# Nanobody variants against PCQ3_109

The target is PCQ3_109, from Streptomyces.

Target sequence: MNEERITTLTNQAATLSAQRNTVTTSLKDIAADMWHEGLHNVRDLGRRTGLSRATLYTALRERGIEPTNREK

Starting nanobody, numbered sequentially along its chain: EVQLLESGGGEVQPGGSLRLSCAASGFTDSDSRMQWYRQAPGKQREWVSTINSFGYTYNAESVKGRFTISRDNAKNTLYLQMSSLRAEDTAVYYCARFDLSLIITMVWGQGTLVTVKP

The predicted pose of the binder on its target:
């Protein structure tokens, strides 16, 4: 195992992961915004934002929304 | 060309209050989402609060009920009202916004230090 090269790749991954996390936080905010605008369908939110349903349930609850699945 | 400048940090006793400001300039769209993040020593930068263009606000669980994000679009200024401060809130606080240029990235301020001391 080339420890020096692994360390380099680990640092690159950490930087990219941090960027992904900020983009993902914004997508979670957008999903909550869509819910407030009347889009009460978690599957549709997933299609529009690219977030998984599991992530959406967690994100909506953190933002004060209880998605009591009313999709049809 | 775009800039975010935080201010209002300082030292405060536990239970105290501070109001952070973030002056925005160079942005062509005033309806964008703005956020506060913070980074304590040795920890990853974490999301604190968001305000969107429609006025919806969101807070991380750790600050819910204690912090309030707001903004004044006429002044292009973002605020974070912090109350009931705890030692765990000690961090450098950053404001953030999307840059609407061809290269999409988050624009960050340089940060303002908040220290909650015993």
């Amino acid at each position: 195992m080339n420890e020096e090269r692994i360390t380099t790749l680990t640092n690159q991954a950490a930087t990219l992961s941090a960027q992904r996390n900020t983009v993902t936080t914004s997508l979670k905010d957008i999903a909550a915004d869509m819910w407030h605008e009347g889009l009460h369908n978690v599957r549709d939110l997933g299609r529009r934002t690219g977030l998984s349903r599991a992530t959406l349930y967690t994100a909506l609850r953190e933002r004060g929304i209880e998605p009591t699945n009313r999709e049809k | 060309e775009v800039q975010l400048l935080e201010s209002g940090g300082g030292e405060v006793q536990p239970g105290g209050s501070l109001r952070l400001s973030c002056a925005a300039s160079g942005f062509t769209d005033s309806d964008s989402r703005m956020q506060w993040y913070r980074q304590a020593p040795g920890k990853q930068r974490e999301w604190v609060s968001t305000i969107n263009s429609f006025g919806y606000t969101y807070n991380a669980e750790s600050v819910k009920g204690r912090f309030t994000i707001s903004r004044d679009n006429a002044k292009n200024t973002l605020y974070l009202q912090m109350s009931s401060l705890r030692a765990e809130d000690t961090a450098v606080y950053y404001c953030a916004r999307f840059d609407l240029s061809l290269i999409i990235t988050m624009v960050w301020g340089q940060g303002t230090l908040v220290t909650v001391k015993p």

All structures and binding effects here are computed predictions, and none was measured.

## Gln35 to Ser

Q: Gln35, in the binder's CDR1 loop, forms a hydrogen bond with target Asp29. What happens when it becomes serine?

A: The variant is expected to be a weaker binder than the starting design, which is kept. Its position on the target is uncertain, but serine, though still polar, may be too short to reach Asp29.

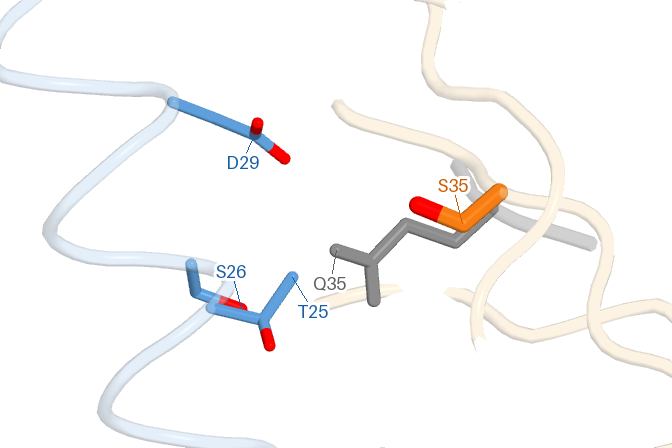
Gln35 to Ser, with the old side chain in gray, the new one in orange, and target Thr25, Ser26 and Asp29 in blue. Here and below, any dashes link polar atoms that lie close in one sampled model; the description keeps to bonds found in a majority of the models.

## Tyr58 to Gln

Q: Binder Tyr58, in CDR2, lies against target Asp29, Ala32, Asp33, His36 and Arg63, and hydrogen-bonds to both the backbone and side chain of Asp33. How does glutamine compare?

A: It brings a large predicted loss, and no reliable binding pose emerges. Glutamine can form hydrogen bonds, but probably cannot cover this stretch of helix as a broad aromatic ring does.

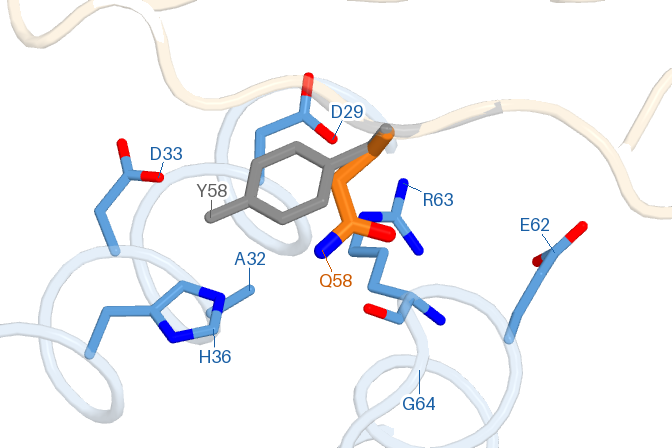
Tyr58 to Gln, laid onto the earlier design's pose, with target Asp29, Ala32, Asp33, His36 and Arg63.

## Tyr56 to Leu and Tyr58 to Phe

Q: In the binder's CDR2, Tyr56 touches target Asp33, His36 and Glu37 and hydrogen-bonds to Glu37, while Tyr58 bonds to Asp33. What if they become leucine and phenylalanine, respectively?

A: This variant is predicted to bind far more weakly, and its contacts cannot be assigned. Both hydroxyls are gone, which plausibly leaves acidic target residues short of partners. The pair alone does not reveal each mutation's share.

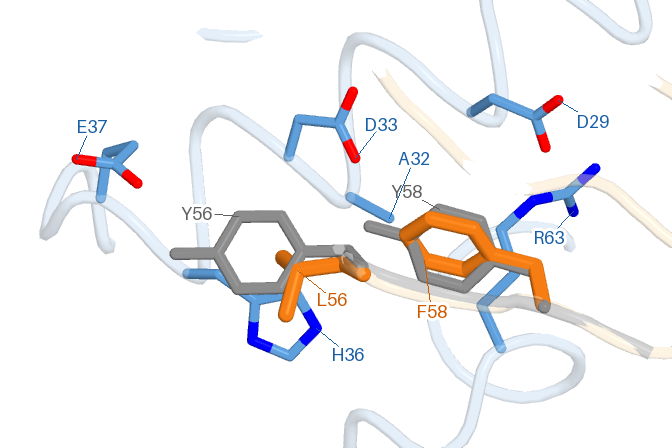
Tyr56 to Leu and Tyr58 to Phe, laid onto the earlier design's pose, with target Asp33, His36 and Glu37.

## Gln35 to His and Phe54 to Tyr

Q: Binder Gln35 bonds to target Asp29, and Phe54 in CDR2 only grazes target Glu37. How does the design fare with histidine at 35 and tyrosine at 54?

A: It is expected to be a much weaker binder, with no dependable placement. A rigid histidine ring may miss the bond that flexible glutamine makes, although tyrosine could also contribute.

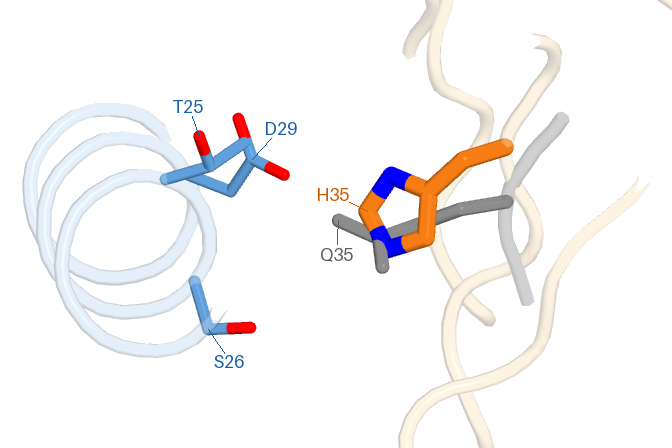
Gln35 to His, with target Thr25, Ser26 and Asp29.

## Arg33 to Val

Q: Arg33, in the binder's CDR1, rests against target Asp29 and forms a salt bridge with target Asp33. What does valine do here?

A: The predicted loss is large, and the modelled complex is uncertain. Short, uncharged valine cannot form a salt bridge, so the likely cost is the missing positive charge beside two aspartates.

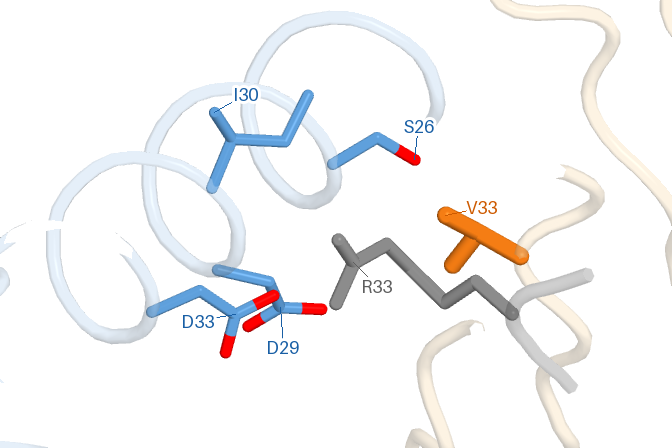
Arg33 to Val, with target Ser26, Asp29, Ile30 and Asp33.

## Arg33 to Val and Tyr58 to Gln

Q: Binder Arg33 and Tyr58 both contact target Asp29 and Asp33. What follows when valine at 33 is combined with glutamine at 58?

A: Binding is predicted to be far weaker, as it is with either mutation alone. No trustworthy pose results, and neither replacement appears to compensate for the other.

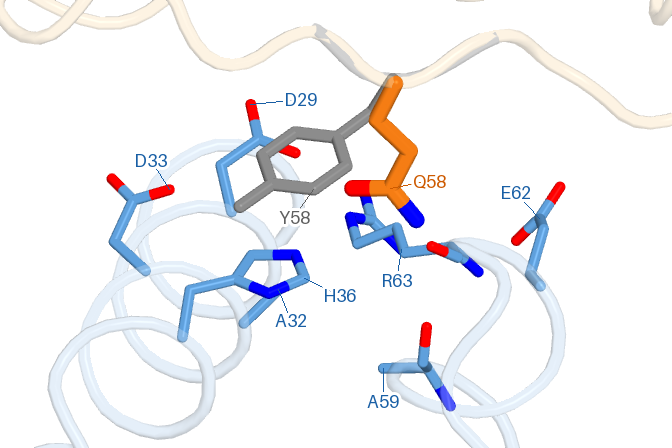
Tyr58 to Gln, laid onto the earlier design's pose, with target Asp29, Asp33, His36 and Arg63.

## Tyr58 to Phe

Q: Binder Tyr58 combines ring contacts around target Ala32 and His36 with hydrogen bonds to target Asp33. What if phenylalanine removes just its hydroxyl?

A: Even this small mutation gives a large predicted loss and leaves the binder's placement in doubt. The hydroxyl probably helps anchor the ring at Asp33.

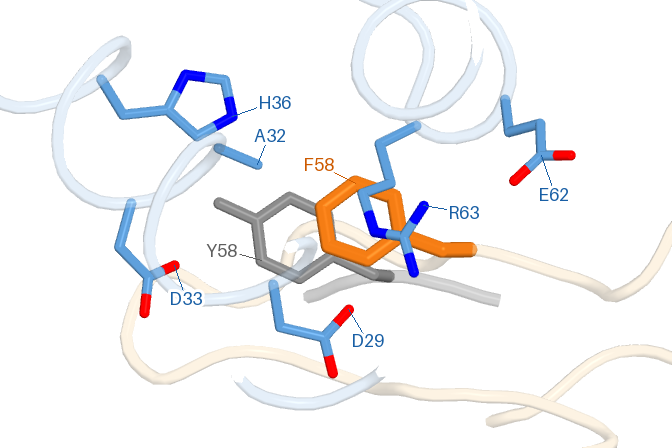
Tyr58 to Phe, with target Asp29, Ala32, Asp33, His36 and Arg63.

## Tyr58 to Arg

Q: The target residues around binder Tyr58 include acidic Asp29 and Asp33 and basic Arg63. How does arginine fare among them?

A: It is predicted to bind much more weakly, with no clear set of contacts. Its charge could suit the aspartates, but it lacks tyrosine's shape and may be repelled by target Arg63.

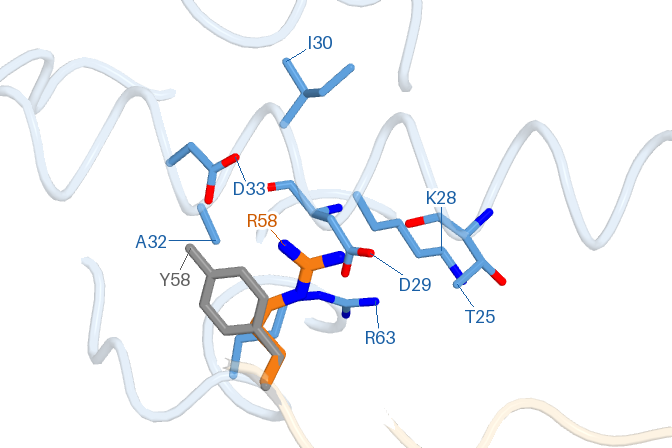
Tyr58 to Arg, laid onto the earlier design's pose, with target Lys28, Asp29, Asp33 and Arg63.

## Gln35 to His and Tyr58 to Glu

Q: Binder Gln35 and Tyr58 hydrogen-bond to target Asp29 and Asp33, respectively. What is the effect of histidine at 35 with glutamate at 58?

A: A much weaker binder is expected, and its pose is unresolved. Glutamate would bring negative charge close to both aspartates, a plausible penalty that cannot be separated here from the effect of histidine.

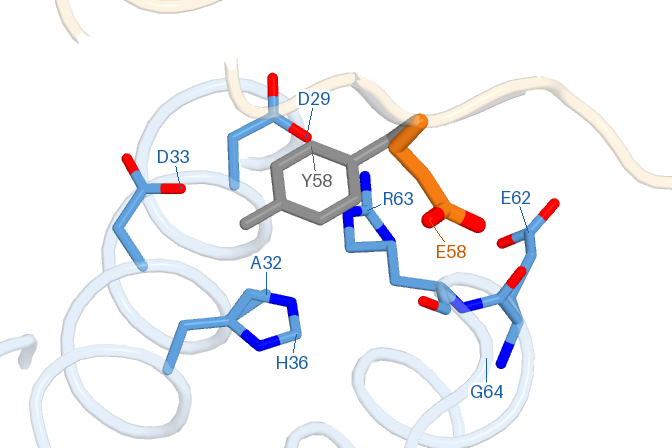
Tyr58 to Glu, laid onto the earlier design's pose, with target Asp29, Asp33, His36 and Arg63.

## Thr50 to Arg and Tyr58 to Arg

Q: Thr50, in the binder's CDR2, touches and hydrogen-bonds to target Asp29, which binder Tyr58 also contacts. What if both become arginine?

A: The result is a large predicted loss, so the starting design remains the best design so far. The variant cannot be placed reliably. Arginine at 58 is already costly alone, and a long side chain at 50 may add crowding.

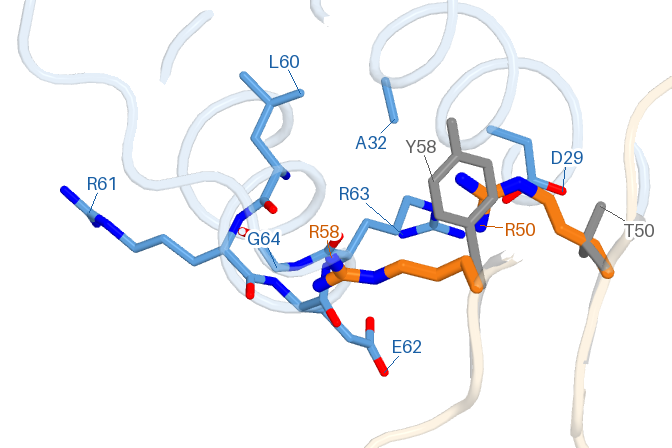
Thr50 to Arg and Tyr58 to Arg, laid onto the earlier design's pose, with target Asp29, Ala32, Glu62 and Arg63.

## Ser101 to Gly

Q: Ser101, in the binder's CDR3, makes no consistent contact with the target. What happens when it becomes glycine?

A: The variant is predicted to bind more tightly and becomes the best design so far. Gly101 has no regular target partner either, so contacts do not explain the gain. Glycine allows more backbone conformations and might let the loop settle more comfortably.

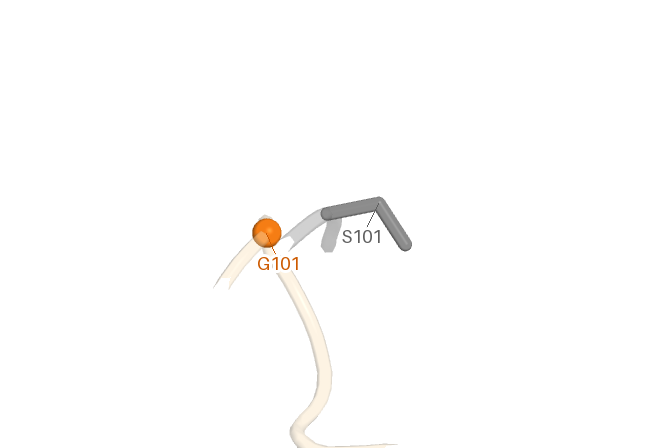
Ser101 to Gly, with no target residue close enough to be drawn.

## Asn52 to Ser

Q: In the binder carrying Gly101, Asn52 of CDR2 hydrogen-bonds to target Asp33. How does serine compare?

A: It gives a predicted gain, and Ser52 is carried forward with Gly101. Serine also bonds to Asp33, so the contacts offer no clear explanation. A smaller side chain may fit more easily among the binder residues gathered around that aspartate.

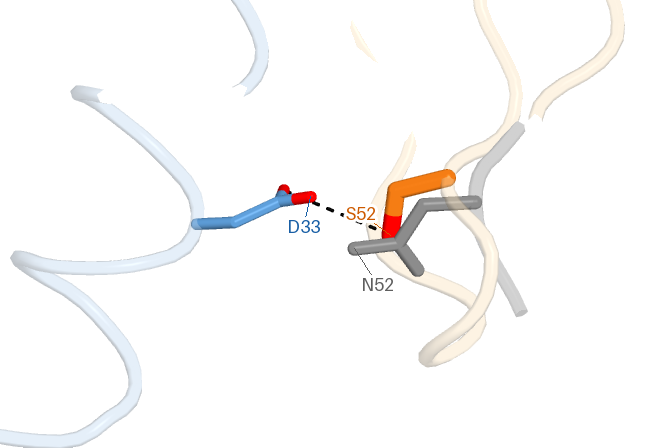
Asn52 to Ser, with target Asp33.

## Gln35 to Tyr

Q: Binder Gln35 still bonds to target Asp29 in the best design so far. What does tyrosine do in its place?

A: The variant is expected to be a weaker binder and is set aside. Tyr35 hydrogen-bonds to target Ser26 instead of Asp29. Trading a charged partner for a neutral one probably makes for a less useful bond.

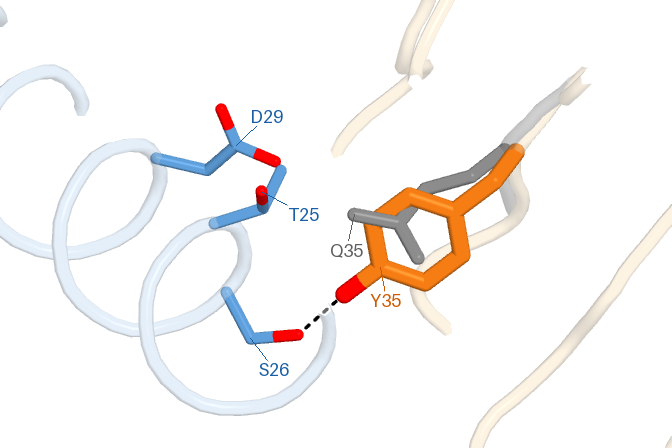
Gln35 to Tyr, with target Thr25, Ser26 and Asp29.

## Gln35 to Asn and Tyr56 to Arg

Q: Binder Gln35 bonds to target Asp29, while binder Tyr56 lies along target Asp33 and His36 and bonds to Glu37. What comes of asparagine at 35 with arginine at 56?

A: Together they bring a large predicted loss, without a credible bound arrangement. Asparagine may fall short of Asp29, and arginine may not reproduce the ring's packing. Neither mutation is tested alone.

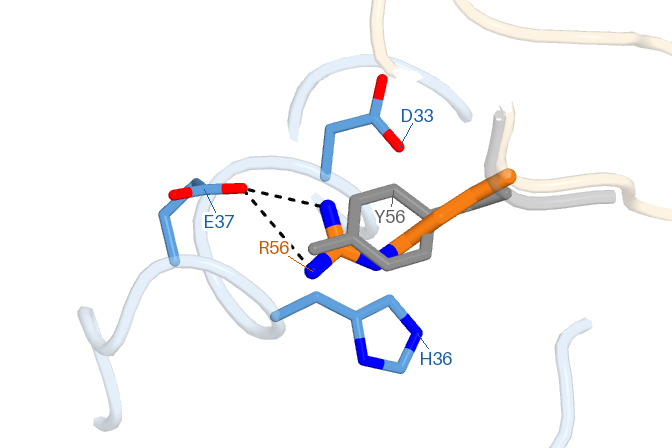
Tyr56 to Arg, with target Asp33, His36 and Glu37.

## Gln35 to His

Q: What if binder Gln35, with its hydrogen bond to target Asp29, becomes histidine as the only mutation to the best design so far?

A: The variant is predicted to bind far more weakly, and its contacts are uncertain. Histidine is therefore enough for a large loss in this background. With serine and tyrosine also faring worse, the position seems to need glutamine's particular reach and flexibility.

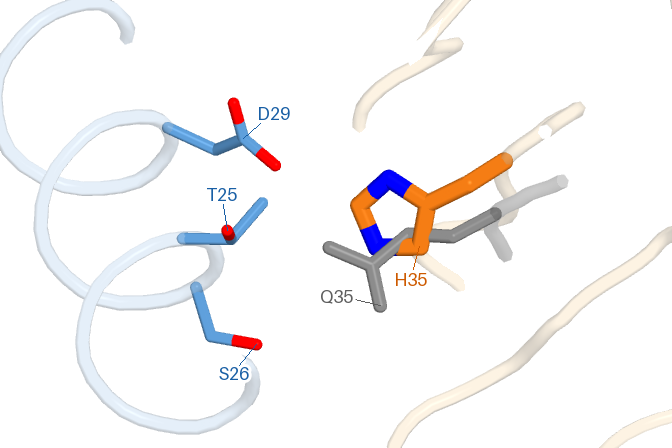
Gln35 to His, with target Thr25, Ser26 and Asp29.

## Tyr58 to Phe alongside Ser52 and Gly101

Q: Binder Tyr58 now touches target Asp29, Ala32, His36 and Arg63 and still hydrogen-bonds to Asp33. How does phenylalanine fare in this background?

A: It is a predicted loss, though a milder one than in the starting design, and tyrosine stays. Phe58 keeps the ring contacts but loses the bonds to the backbone and side chain of Asp33. This suggests that the hydroxyl matters even when the ring stays seated.

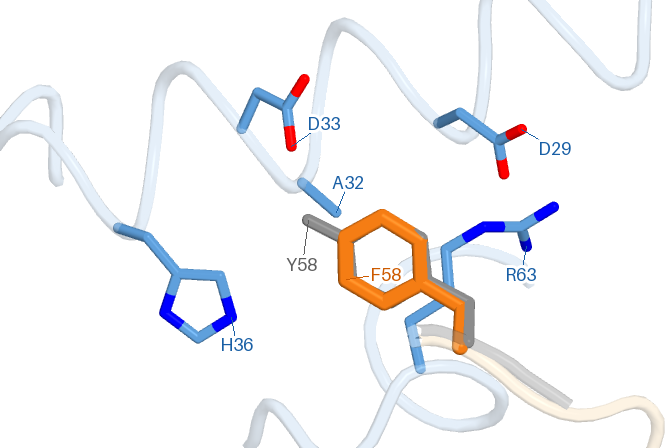
Tyr58 to Phe, with target Asp29, Ala32, Asp33, His36 and Arg63.

## Phe54 to Asn and Phe98 to Met

Q: In the best design so far, binder Phe54 rests against target Asp33 and Glu37, and Phe98 in CDR3 touches target Ser26. What happens with asparagine at 54 and methionine at 98?

A: The variant is expected to be a stronger binder, and both mutations are kept. Asn54 hydrogen-bonds to target Glu37, Met98 has no lasting target contact, and binder Ser52 loses its bond to target Asp33. An amide may suit this acidic patch better than a nonpolar ring, but the gain cannot be assigned to either mutation alone.

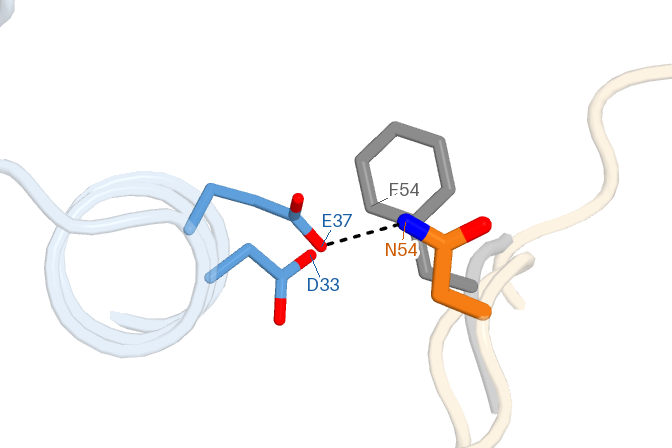
Phe54 to Asn, with target Asp33 and Glu37.

## Asn52 to Ser, Phe54 to Asn, Phe98 to Met and Ser101 to Gly

The best design overall carries these four mutations. It is predicted to bind far more tightly than the starting design, and its interface is modelled with confidence.

Its sequence: EVQLLESGGGEVQPGGSLRLSCAASGFTDSDSRMQWYRQAPGKQREWVSTISSNGYTYNAESVKGRFTISRDNAKNTLYLQMSSLRAEDTAVYYCARMDLGLIITMVWGQGTLVTVKP

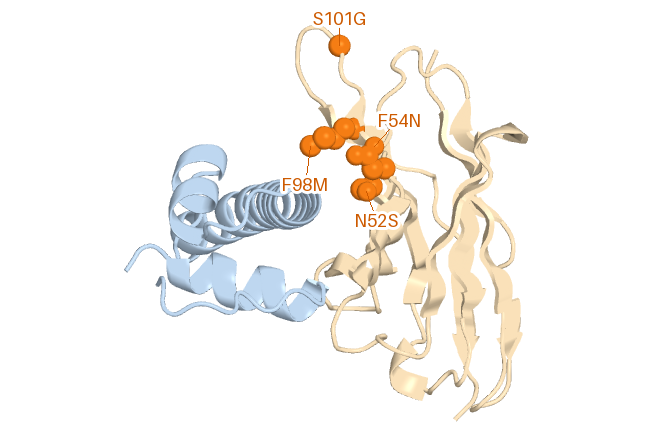
The whole final complex, with the target in pale blue, the binder in pale orange and the side chains that differ from the start as orange spheres.

## What this target wants from a binder

The predictions favor well-placed hydrogen-bond donors facing the target's acidic helical surface at Asp29, Asp33 and Glu37. Binder Arg33 supplies the salt bridge to target Asp33, while binder Gln35 and Thr50 bond to target Asp29. Binder Tyr56 and Tyr58 combine ring packing with hydrogen bonds to target Glu37 and Asp33, respectively. The evidence is clearest for arginine at 33, glutamine at 35 and tyrosine at 58, each of which is tested by single mutations.

Around this core, the binder's framework Trp47 lies against target Thr25, Glu62 and Arg63. Binder Glu61 and Lys64 make backbone-involving hydrogen bonds with target Glu62, and binder Met106 and Trp108 cover target Thr22. No variant tests these positions.

The predicted gains come from smaller side chains in the binder's loops: serine at 52, glycine at 101, and asparagine at 54 paired with methionine at 98. The predictions disfavor replacing Arg33 with a short nonpolar residue, exchanging Gln35 for a shorter side chain or a ring, and stripping Tyr58 of its ring or hydroxyl. Even on this acidic surface, they do not favor positive charge as a substitute for a well-fitted tyrosine.